Mutating a nanobody against a DUF4402 domain-containing protein

The target was a DUF4402 domain-containing protein from Alphaproteobacteria, possibly just one domain of it. Its site consisted mainly of strands, with some neighboring loops, and the binder was a nanobody of 120 residues.

Target sequence: MNKMFAGAIVLASFAAATSANAQSADAGAGAKIIAPLEISNVTDLYFGTIAPSTSVADNVVVLADGSRKCGPALTCLTADHTAAAFAVTGEADAFYTISLPKEIKIVNENGIEMRVADFNGSKASGQLLSGEDSFTVGGTLDVGVRQEAGKYAGSFTVAVEYQ

Starting nanobody: QVQLQESGGGLVQAGGSLRLSCAASGSISRFNVMGWYRQAPGKEREFVAGILPGGLTLYADSVKGRFTISRDNDTVYLQMNSLKPEDTAVYYCAAAVRLNRYSPEDIAYWGQGTQVTVSS

In silico complex, binder last:
């Protein structure tokens, strides 16, 4: 007389936690974040007040040290000229480079232009000692024969980047 | 609020020296220039010297080679050598974010001023 044991075989299916013979390894991940490089204009490049020649073109140079050299054909009035000055902030002790344009135009209220070129910085590169630095920029203004009167204005771009 | 306090003014003979100091209180980190202006009687206030973060210095032509601006933390100094009677003025400490042709109108904060008198 066959008595079936309904063994509820608990299949403890030993879900043999097949601790999966998967192979694994850890890898590190990391990054270094540095302070953003920032530049602020403190003062503009200004060539001052100039009377043109009636017969000869000439130029005005503002040096990075803030001094002005006026072409002998021009009359440069009282020293109201300035070199441009910039403040830089960023990662302490990091080095950076300075990029200057080759030339720009400045324009009076009537659309008459003058060329500004030969931009020259007090330095070509700098170091952010304690996260700070500063520099100046000079340039050369070309003044035409009988240059039209007026207030001339324009802008030039100074770029900085980490080395 | 920022306050600027000058000291070191006085009477000196022509050819002599003085050292001005300007102590700042409050947060000055937002300013890109600190410096000195002066005003002689009957004249407009004029730029003398400025110093930027990182140590760049700016000078009026009339004082180049005679005056030296410097900074130590929140104190700005003006060393004045080879003084002339024309240097007689009230000297003001100043702070600004930006200077358009060194205009006094760009100054955010002024000190009270200190008198410098140079006798001939």
């Amino acid at each position: 007389m066959n008595k079936m044991f309904a063994g509820a075989i608990v299949l403890a299916s030993f879900a043999a936690a097949t601790s999966a013979n998967a192979q694994s390894a850890d890898a590190g991940a990391g990054a270094k974040i540095i302070a953003p490089l920032e530049i602020s204009n403190v003062t503009d490049l200004y060539f001052g007040t100039i009377a043109p020649s009636t017969s000869v073109a000439d130029n005005v140079v503002v040096l990075a040290d803030g001094s002005r050299k006026c072409g002998p054909a021009l009359t440069c009035l009282t020293a109201d000229h300035t070199a441009a000055a910039f403040a830089v902030t960023g990662e302490a002790d990091a080095f950076y480079t300075i990029s200057l344009p080759k030339e720009i135009k400045i324009v009076n209220e009537n659309g008459i232009e003058m060329r500004v070129a030969d931009f020259n910085g007090s330095k070509a590169s700098g170091q952010l000692l304690s996260g700070e630095d500063s520099f100046t920029v000079g340039g050369t203004l070309d003044v035409g024969v009988r240059q039209e009167a007026g207030k001339y204005a324009g802008s030039f771009t100074v770029a900085v980047e980490y080395q | 609020q920022v306050q600027l306090q000058e000291s070191g003014g006085g009477l000196v003979q022509a050819g002599g020296s003085l050292r001005l100091s300007c102590a700042a209180s409050g947060s000055i980190s937002r300013f890109n220039v600190m410096g000195w202006y002066r005003q002689a009687p009957g004249k407009e206030r004029e730029f003398v010297a400025g110093i930027l973060p990182g140590g760049l210095t700016l000078y009026a032509d009339s004082v180049k080679g005679r005056f030296t601006i410097s900074r130590d933390n929140d104190t700005v100094y003006l060393q004045m050598n080879s003084l002339k009677p024309e240097d007689t003025a009230v000297y003001y400490c100043a702070a600004a974010v930006r200077l358009n042709r060194y205009s006094p109108e760009d100054i955010a904060y002024w000190g009270q001023g200190t008198q410098v008198t140079v006798s001939s």

Residues are numbered sequentially along each chain, not by an antibody scheme. All structures and effects on binding here are computed estimates, presumably reasonable, and none was measured.

At the start, the nanobody's CDR1 touched target V42 and A87, CDR2 reached V42 and the strand from E132 to T136, and CDR3 ran along N41 to D44 and met Y46 and T82. Every mutation was made in the nanobody, and each mutant was compared with the template, meaning the best design up to that point.

With L to V at position 56, in CDR2, predicted binding improved. Valine kept leucine's backbone hydrogen bond to target S134 and its contacts with S134, F135 and T136, while binder G55 gained a backbone bond to S134. The shorter side chain may have let the loop settle against the strand. This mutant became the template.

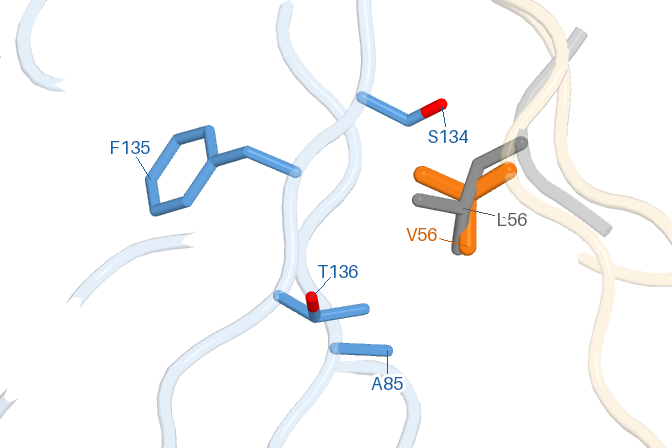
L to V at position 56 beside target S134, F135 and T136, with the old side chain gray, the new one orange and target residues blue. Only one of the repeated predictions is pictured each time, with dashes for its possible hydrogen bonds; the text follows the consensus of the predictions, so the two can differ.

For the mutant carrying P to I at position 53 and Y to G at position 102, predicted association was favored over the template. In CDR2, isoleucine kept proline's contact with target E132 and backbone bond to S134, and added a nonpolar contact with A87. In CDR3, glycine gave up tyrosine's contacts with target T43 and T82. Neither mutation was tested alone, so the credit could not be divided, and both were carried forward.

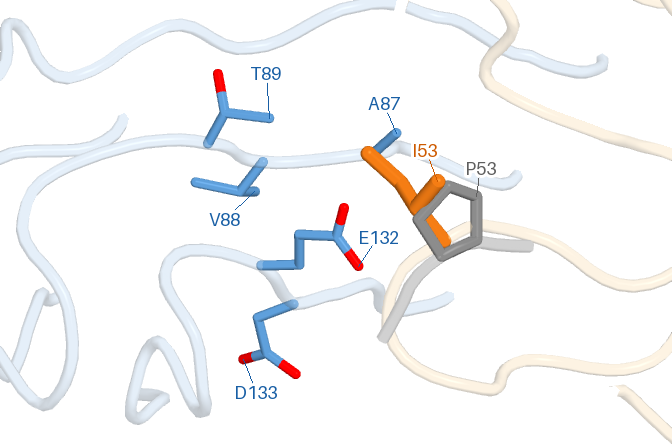
P to I at position 53 near target A87, T89 and E132.

N to L at position 32, in CDR1, did not move predicted binding appreciably. Leucine touched target V42 and A87 just as asparagine had, so a greasier side chain apparently added little. The template stayed.

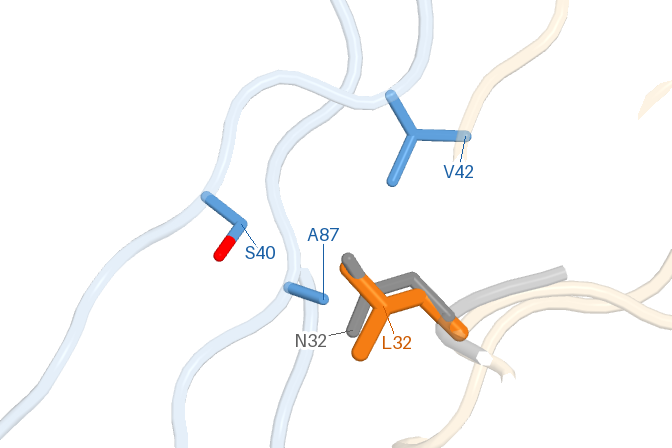
N to L at position 32 with target S40, V42 and A87.

After I to R at position 53 and G to R at position 55, predicted binding deteriorated. R53 kept isoleucine's contacts, reached target T89 and formed a salt bridge with E132, while R55 kept glycine's backbone bond to S134. These contacts did not explain the loss, which could have come from either mutation. Both were dropped.

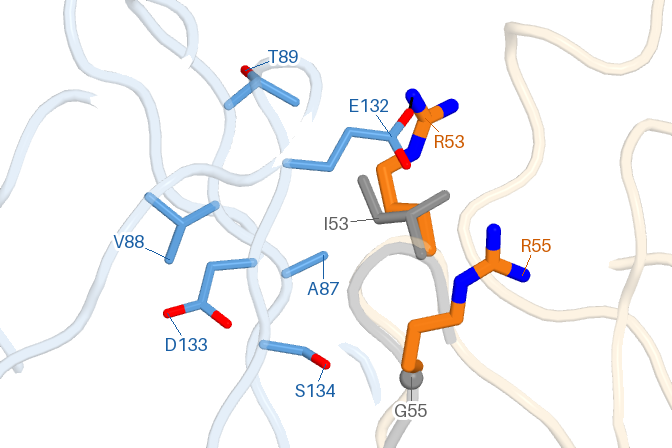
Arginines at positions 53 and 55 near target A87, T89, E132 and S134.

With L to R at position 52, in CDR2, predicted association was strongly disfavored, and the mutant could not be placed reliably on the target. Leucine had rested against target V42, A85 and S134, a largely nonpolar patch that probably could not accommodate a long, charged side chain. Leucine stayed.

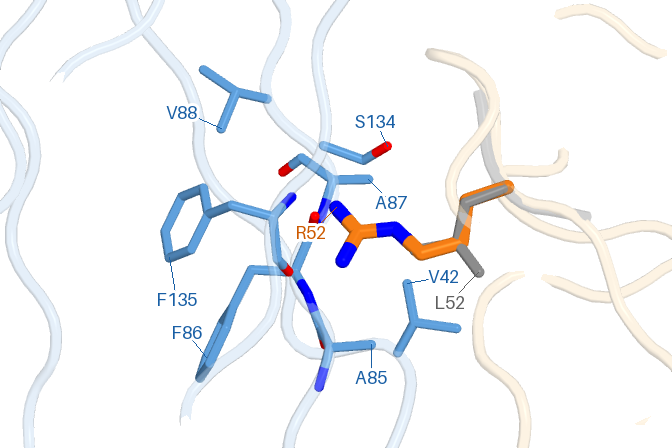
L to R at position 52, laid onto the earlier design's pose, among target V42, A85, F86 and S134.

R to S at position 98, in CDR3, left predicted binding about the same. Arginine had hydrogen-bonded to target N41, touched V42 and formed a salt bridge with D44, whereas serine bonded to the backbone of N41 and V42. Binder R101 lost its bond to target Y46, but binder L99 gained contact with T43 and binder N100 a bond to N41, perhaps in compensation. The template kept arginine.

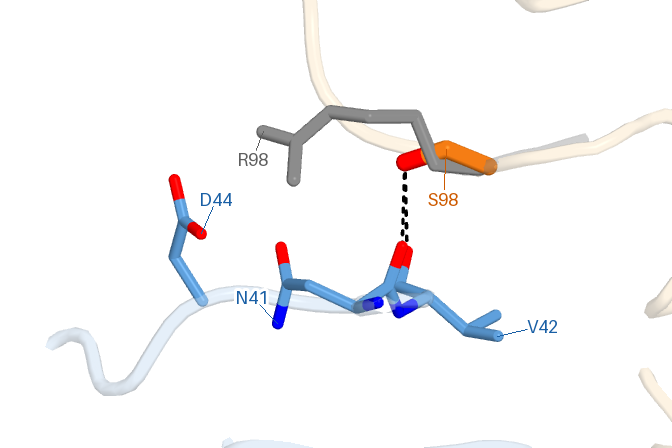
R to S at position 98 with target N41, V42 and D44.

Predicted binding weakened after L to W at position 99, in CDR3. Tryptophan kept leucine's backbone-to-backbone bond with target V42 and added a backbone bond to T43, but binder R101 lost its bond to Y46. The bulky ring may have disturbed the loop, and it was not kept.

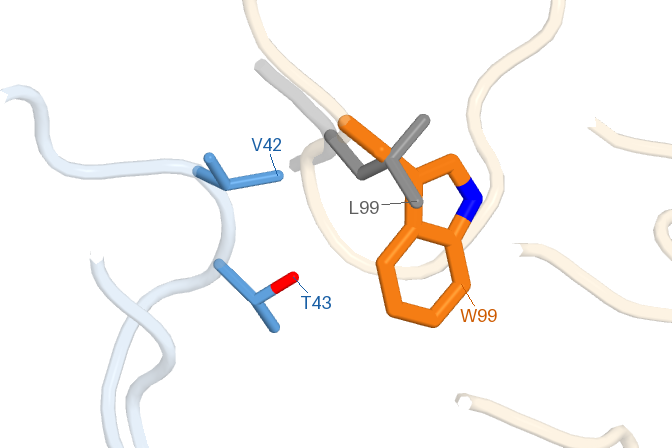
L to W at position 99 beside target V42 and T43.

For the mutant combining G to P at position 55 with L to W at position 99, predicted association was disfavored relative to the template. Proline, which lacks a backbone NH, touched target S134 without glycine's hydrogen bond. Binder G54 lost its bond to S134 too, although binder R71 gained a salt bridge with E132. The changes around W99 recurred, and since tryptophan alone had been unfavorable, proline's share was uncertain. Neither was kept.

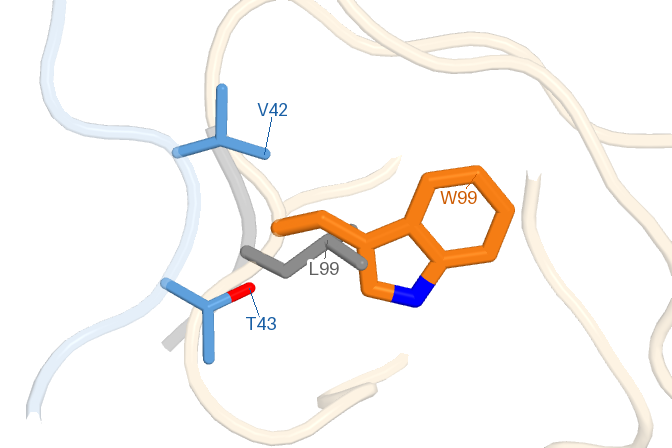
L to W at position 99 in the double mutant, with target V42 and T43.

R to P at position 101, in CDR3, improved predicted binding. Arginine's contact and hydrogen bond with target Y46 gave way to a proline contact with T82. Binder R98 gained a bond to the backbone of target N41, and binder N100 gained bonds to the backbone and side chain of D44. Proline restricts backbone motion, so it plausibly held its neighbors in a useful shape. This mutant became the template.

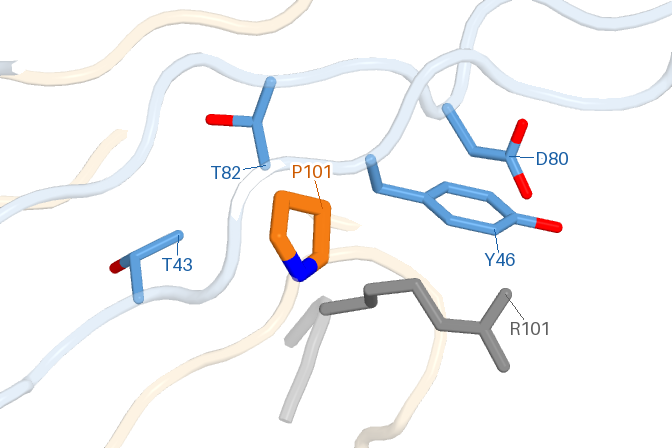
R to P at position 101 near target T43, Y46 and T82.

Predicted binding deteriorated after R to D at position 98. Aspartate still touched target V42, but the bonds to N41 and the salt bridge with D44 were gone, and a negative charge was probably unwelcome near D44. Binder N32 also lost contact with V42, and binder L99 its backbone bond to T43. Arginine stayed.

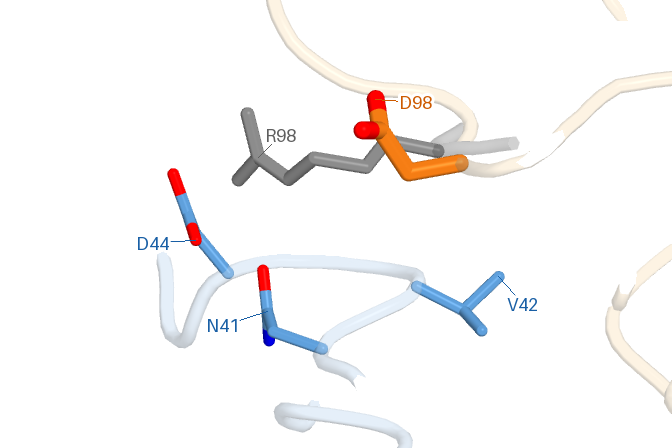
R to D at position 98 with target N41, V42 and D44.

With R to S at position 98, now alongside P101, predicted association was disfavored. Of arginine's contacts, serine kept only the one with target V42. Binder N100 lost its bond to the D44 side chain, while binder K64 gained one to the backbone of target D65. This mutation had been neutral before, which suggested that the proline-containing loop depended more on arginine. The template was unchanged.

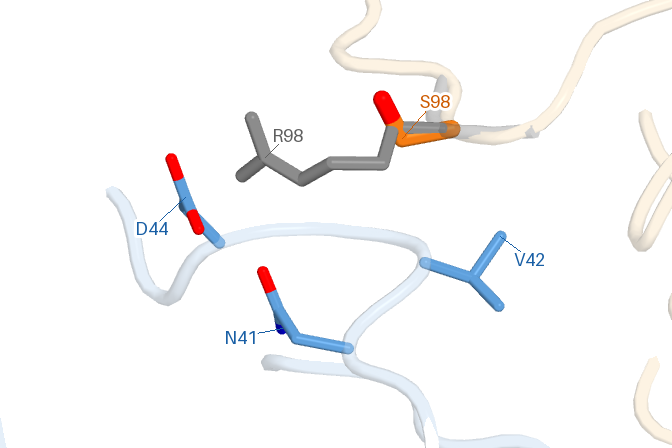
R to S at position 98 in the P101 template, with target N41, V42 and D44.

N to Y at position 32 made little difference to predicted binding. Tyrosine kept the contacts with target V42 and A87 and reached S40, forming a hydrogen bond. The position seemed tolerant, perhaps because a bond at the edge of a site merely replaces one to water. Asparagine stayed.

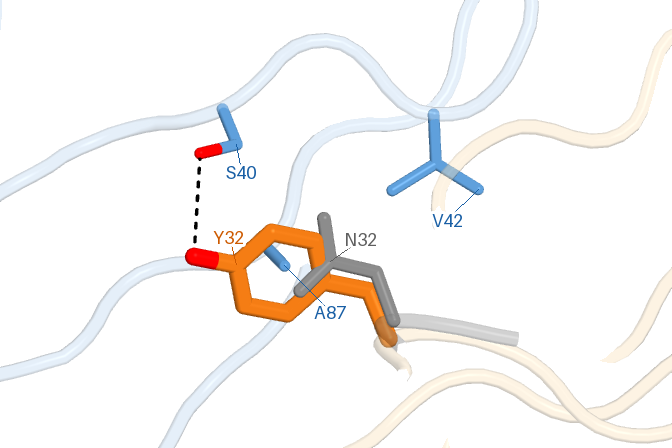
N to Y at position 32 with target S40, V42 and A87.

After V to L at position 97, in CDR3, predicted binding remained comparable. Valine had only grazed target V42, and leucine only grazed N41 and V42, so neither seemed close enough to matter. Valine stayed.

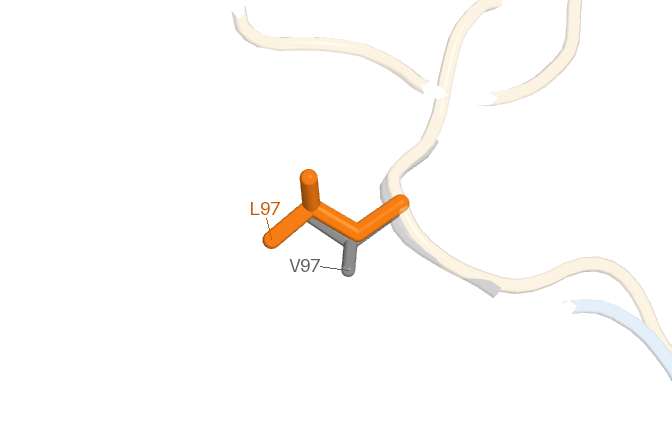
V to L at position 97, with no target residue near enough to be drawn.

For the mutant carrying L to F at position 99, predicted association was less favorable than for the template. Phenylalanine kept leucine's backbone bonds to target V42 and T43, so the contacts offered no explanation. Together with tryptophan, it suggested that aromatic rings fitted poorly here, and leucine stayed.

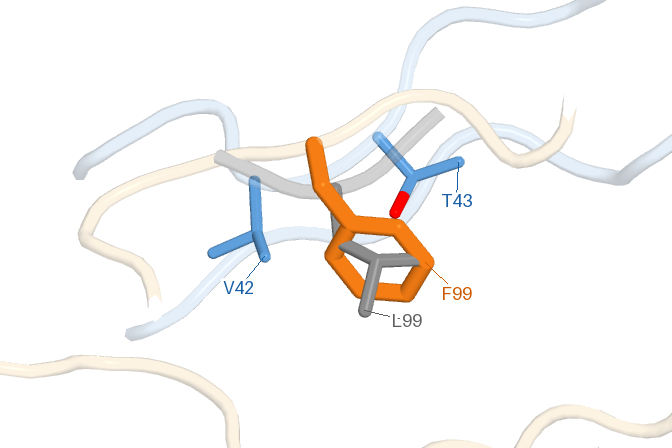
L to F at position 99 beside target V42 and T43.

L to M at position 52 together with G to H at position 54 greatly impaired predicted binding, leaving no trustworthy model of the complex. In the template, L52 nestled against target V42, A85, F86 and S134, and G54 made a backbone bond to S134. Either a changed fit at the patch or a side chain crowding the CDR2 turn could have been responsible. Both were dropped.

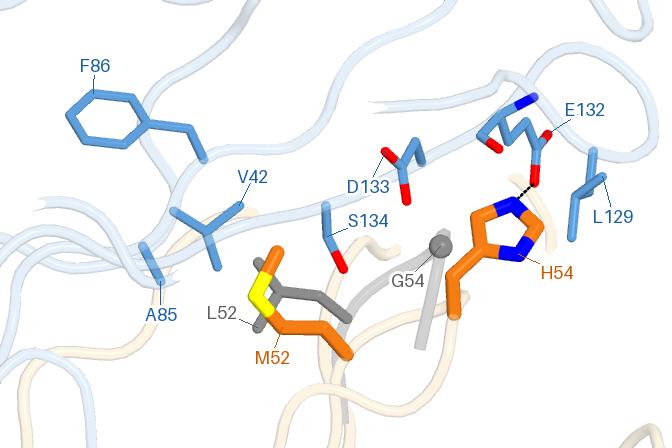
L to M at position 52 and G to H at position 54, with target V42, A85, F86, E132 and S134.

Predicted binding fell after N to I at position 100, in CDR3. Asparagine had touched target D44 and bonded to its backbone and side chain. Isoleucine, whose side chain cannot form hydrogen bonds, made no lasting contact, which probably accounted for the loss. Asparagine stayed.

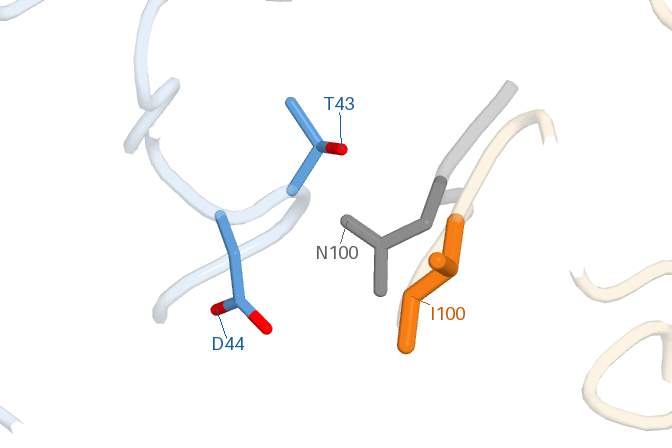
N to I at position 100 near target T43 and D44.

With G to Y at position 54, predicted association was strongly disfavored, and no dependable binding arrangement emerged. Glycine had bonded to target S134 through its backbone, and the turn probably needed its small size or flexibility. The same could explain the earlier histidine mutant, without clearing its methionine. Glycine stayed.

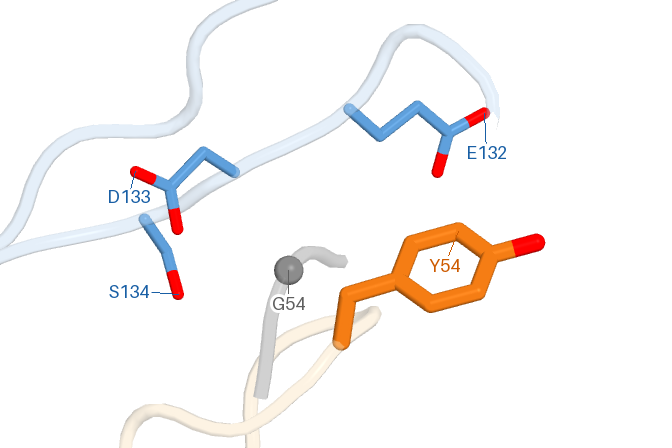
G to Y at position 54 near target E132, D133 and S134.

L to F at position 52 together with N to D at position 100 impaired predicted binding. Phenylalanine kept contact with target V42 and A85 but lost F86 and S134. Binder G54 and G55 lost their bonds to S134, and binder V56 its contact with T136. Aspartate kept the bond to the backbone of target D44, but put like charges close together. New contacts from binder L58 to target T136 and binder K64 to target D65 apparently did not compensate. Either mutation could have caused the loss, and neither was kept.

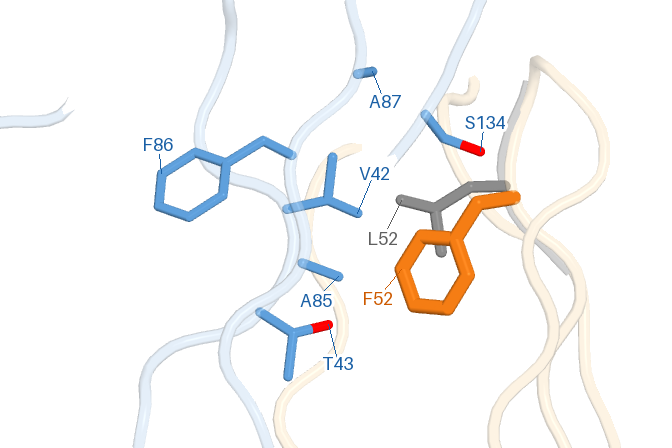
L to F at position 52 among target V42, A85, F86 and S134.

The best design overall carried P to I at position 53, L to V at position 56, R to P at position 101 and Y to G at position 102. It was predicted to bind far better than the start, with a confidently modelled interface.

Final nanobody: QVQLQESGGGLVQAGGSLRLSCAASGSISRFNVMGWYRQAPGKEREFVAGILIGGVTLYADSVKGRFTISRDNDTVYLQMNSLKPEDTAVYYCAAAVRLNPGSPEDIAYWGQGTQVTVSS

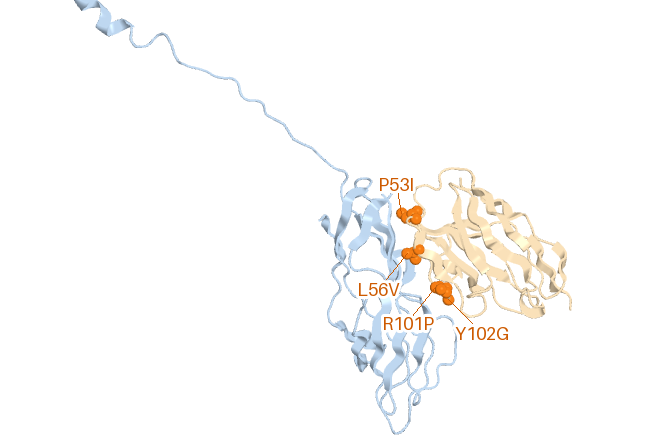
The final complex, with the target pale blue, the binder pale orange and side chains that differ from the start as orange spheres.

The predictions favored a binder that gripped two target strands, around S134 and from N41 to D44. In CDR2, they favored leucine at 52 against the V42, A85 and F86 patch, glycines at 54 and 55 bonding to S134, and compact valine at 56. Isoleucine at 53 reached A87, though its benefit was seen only together with glycine at 102. In CDR3, they favored arginine at 98 for N41 and D44, leucine at 99 with its backbone paired to V42, a neutral hydrogen-bonding side chain at 100, and proline at 101. Positions 32 and 97 tolerated the mutations tried, without gain.

The clearest things to avoid, by these predictions, were arginine at 52 and bulk at 54, followed by aromatic rings at 99, a nonpolar side chain at 100, serine at 98 once P101 was present, and negative charge near target D44.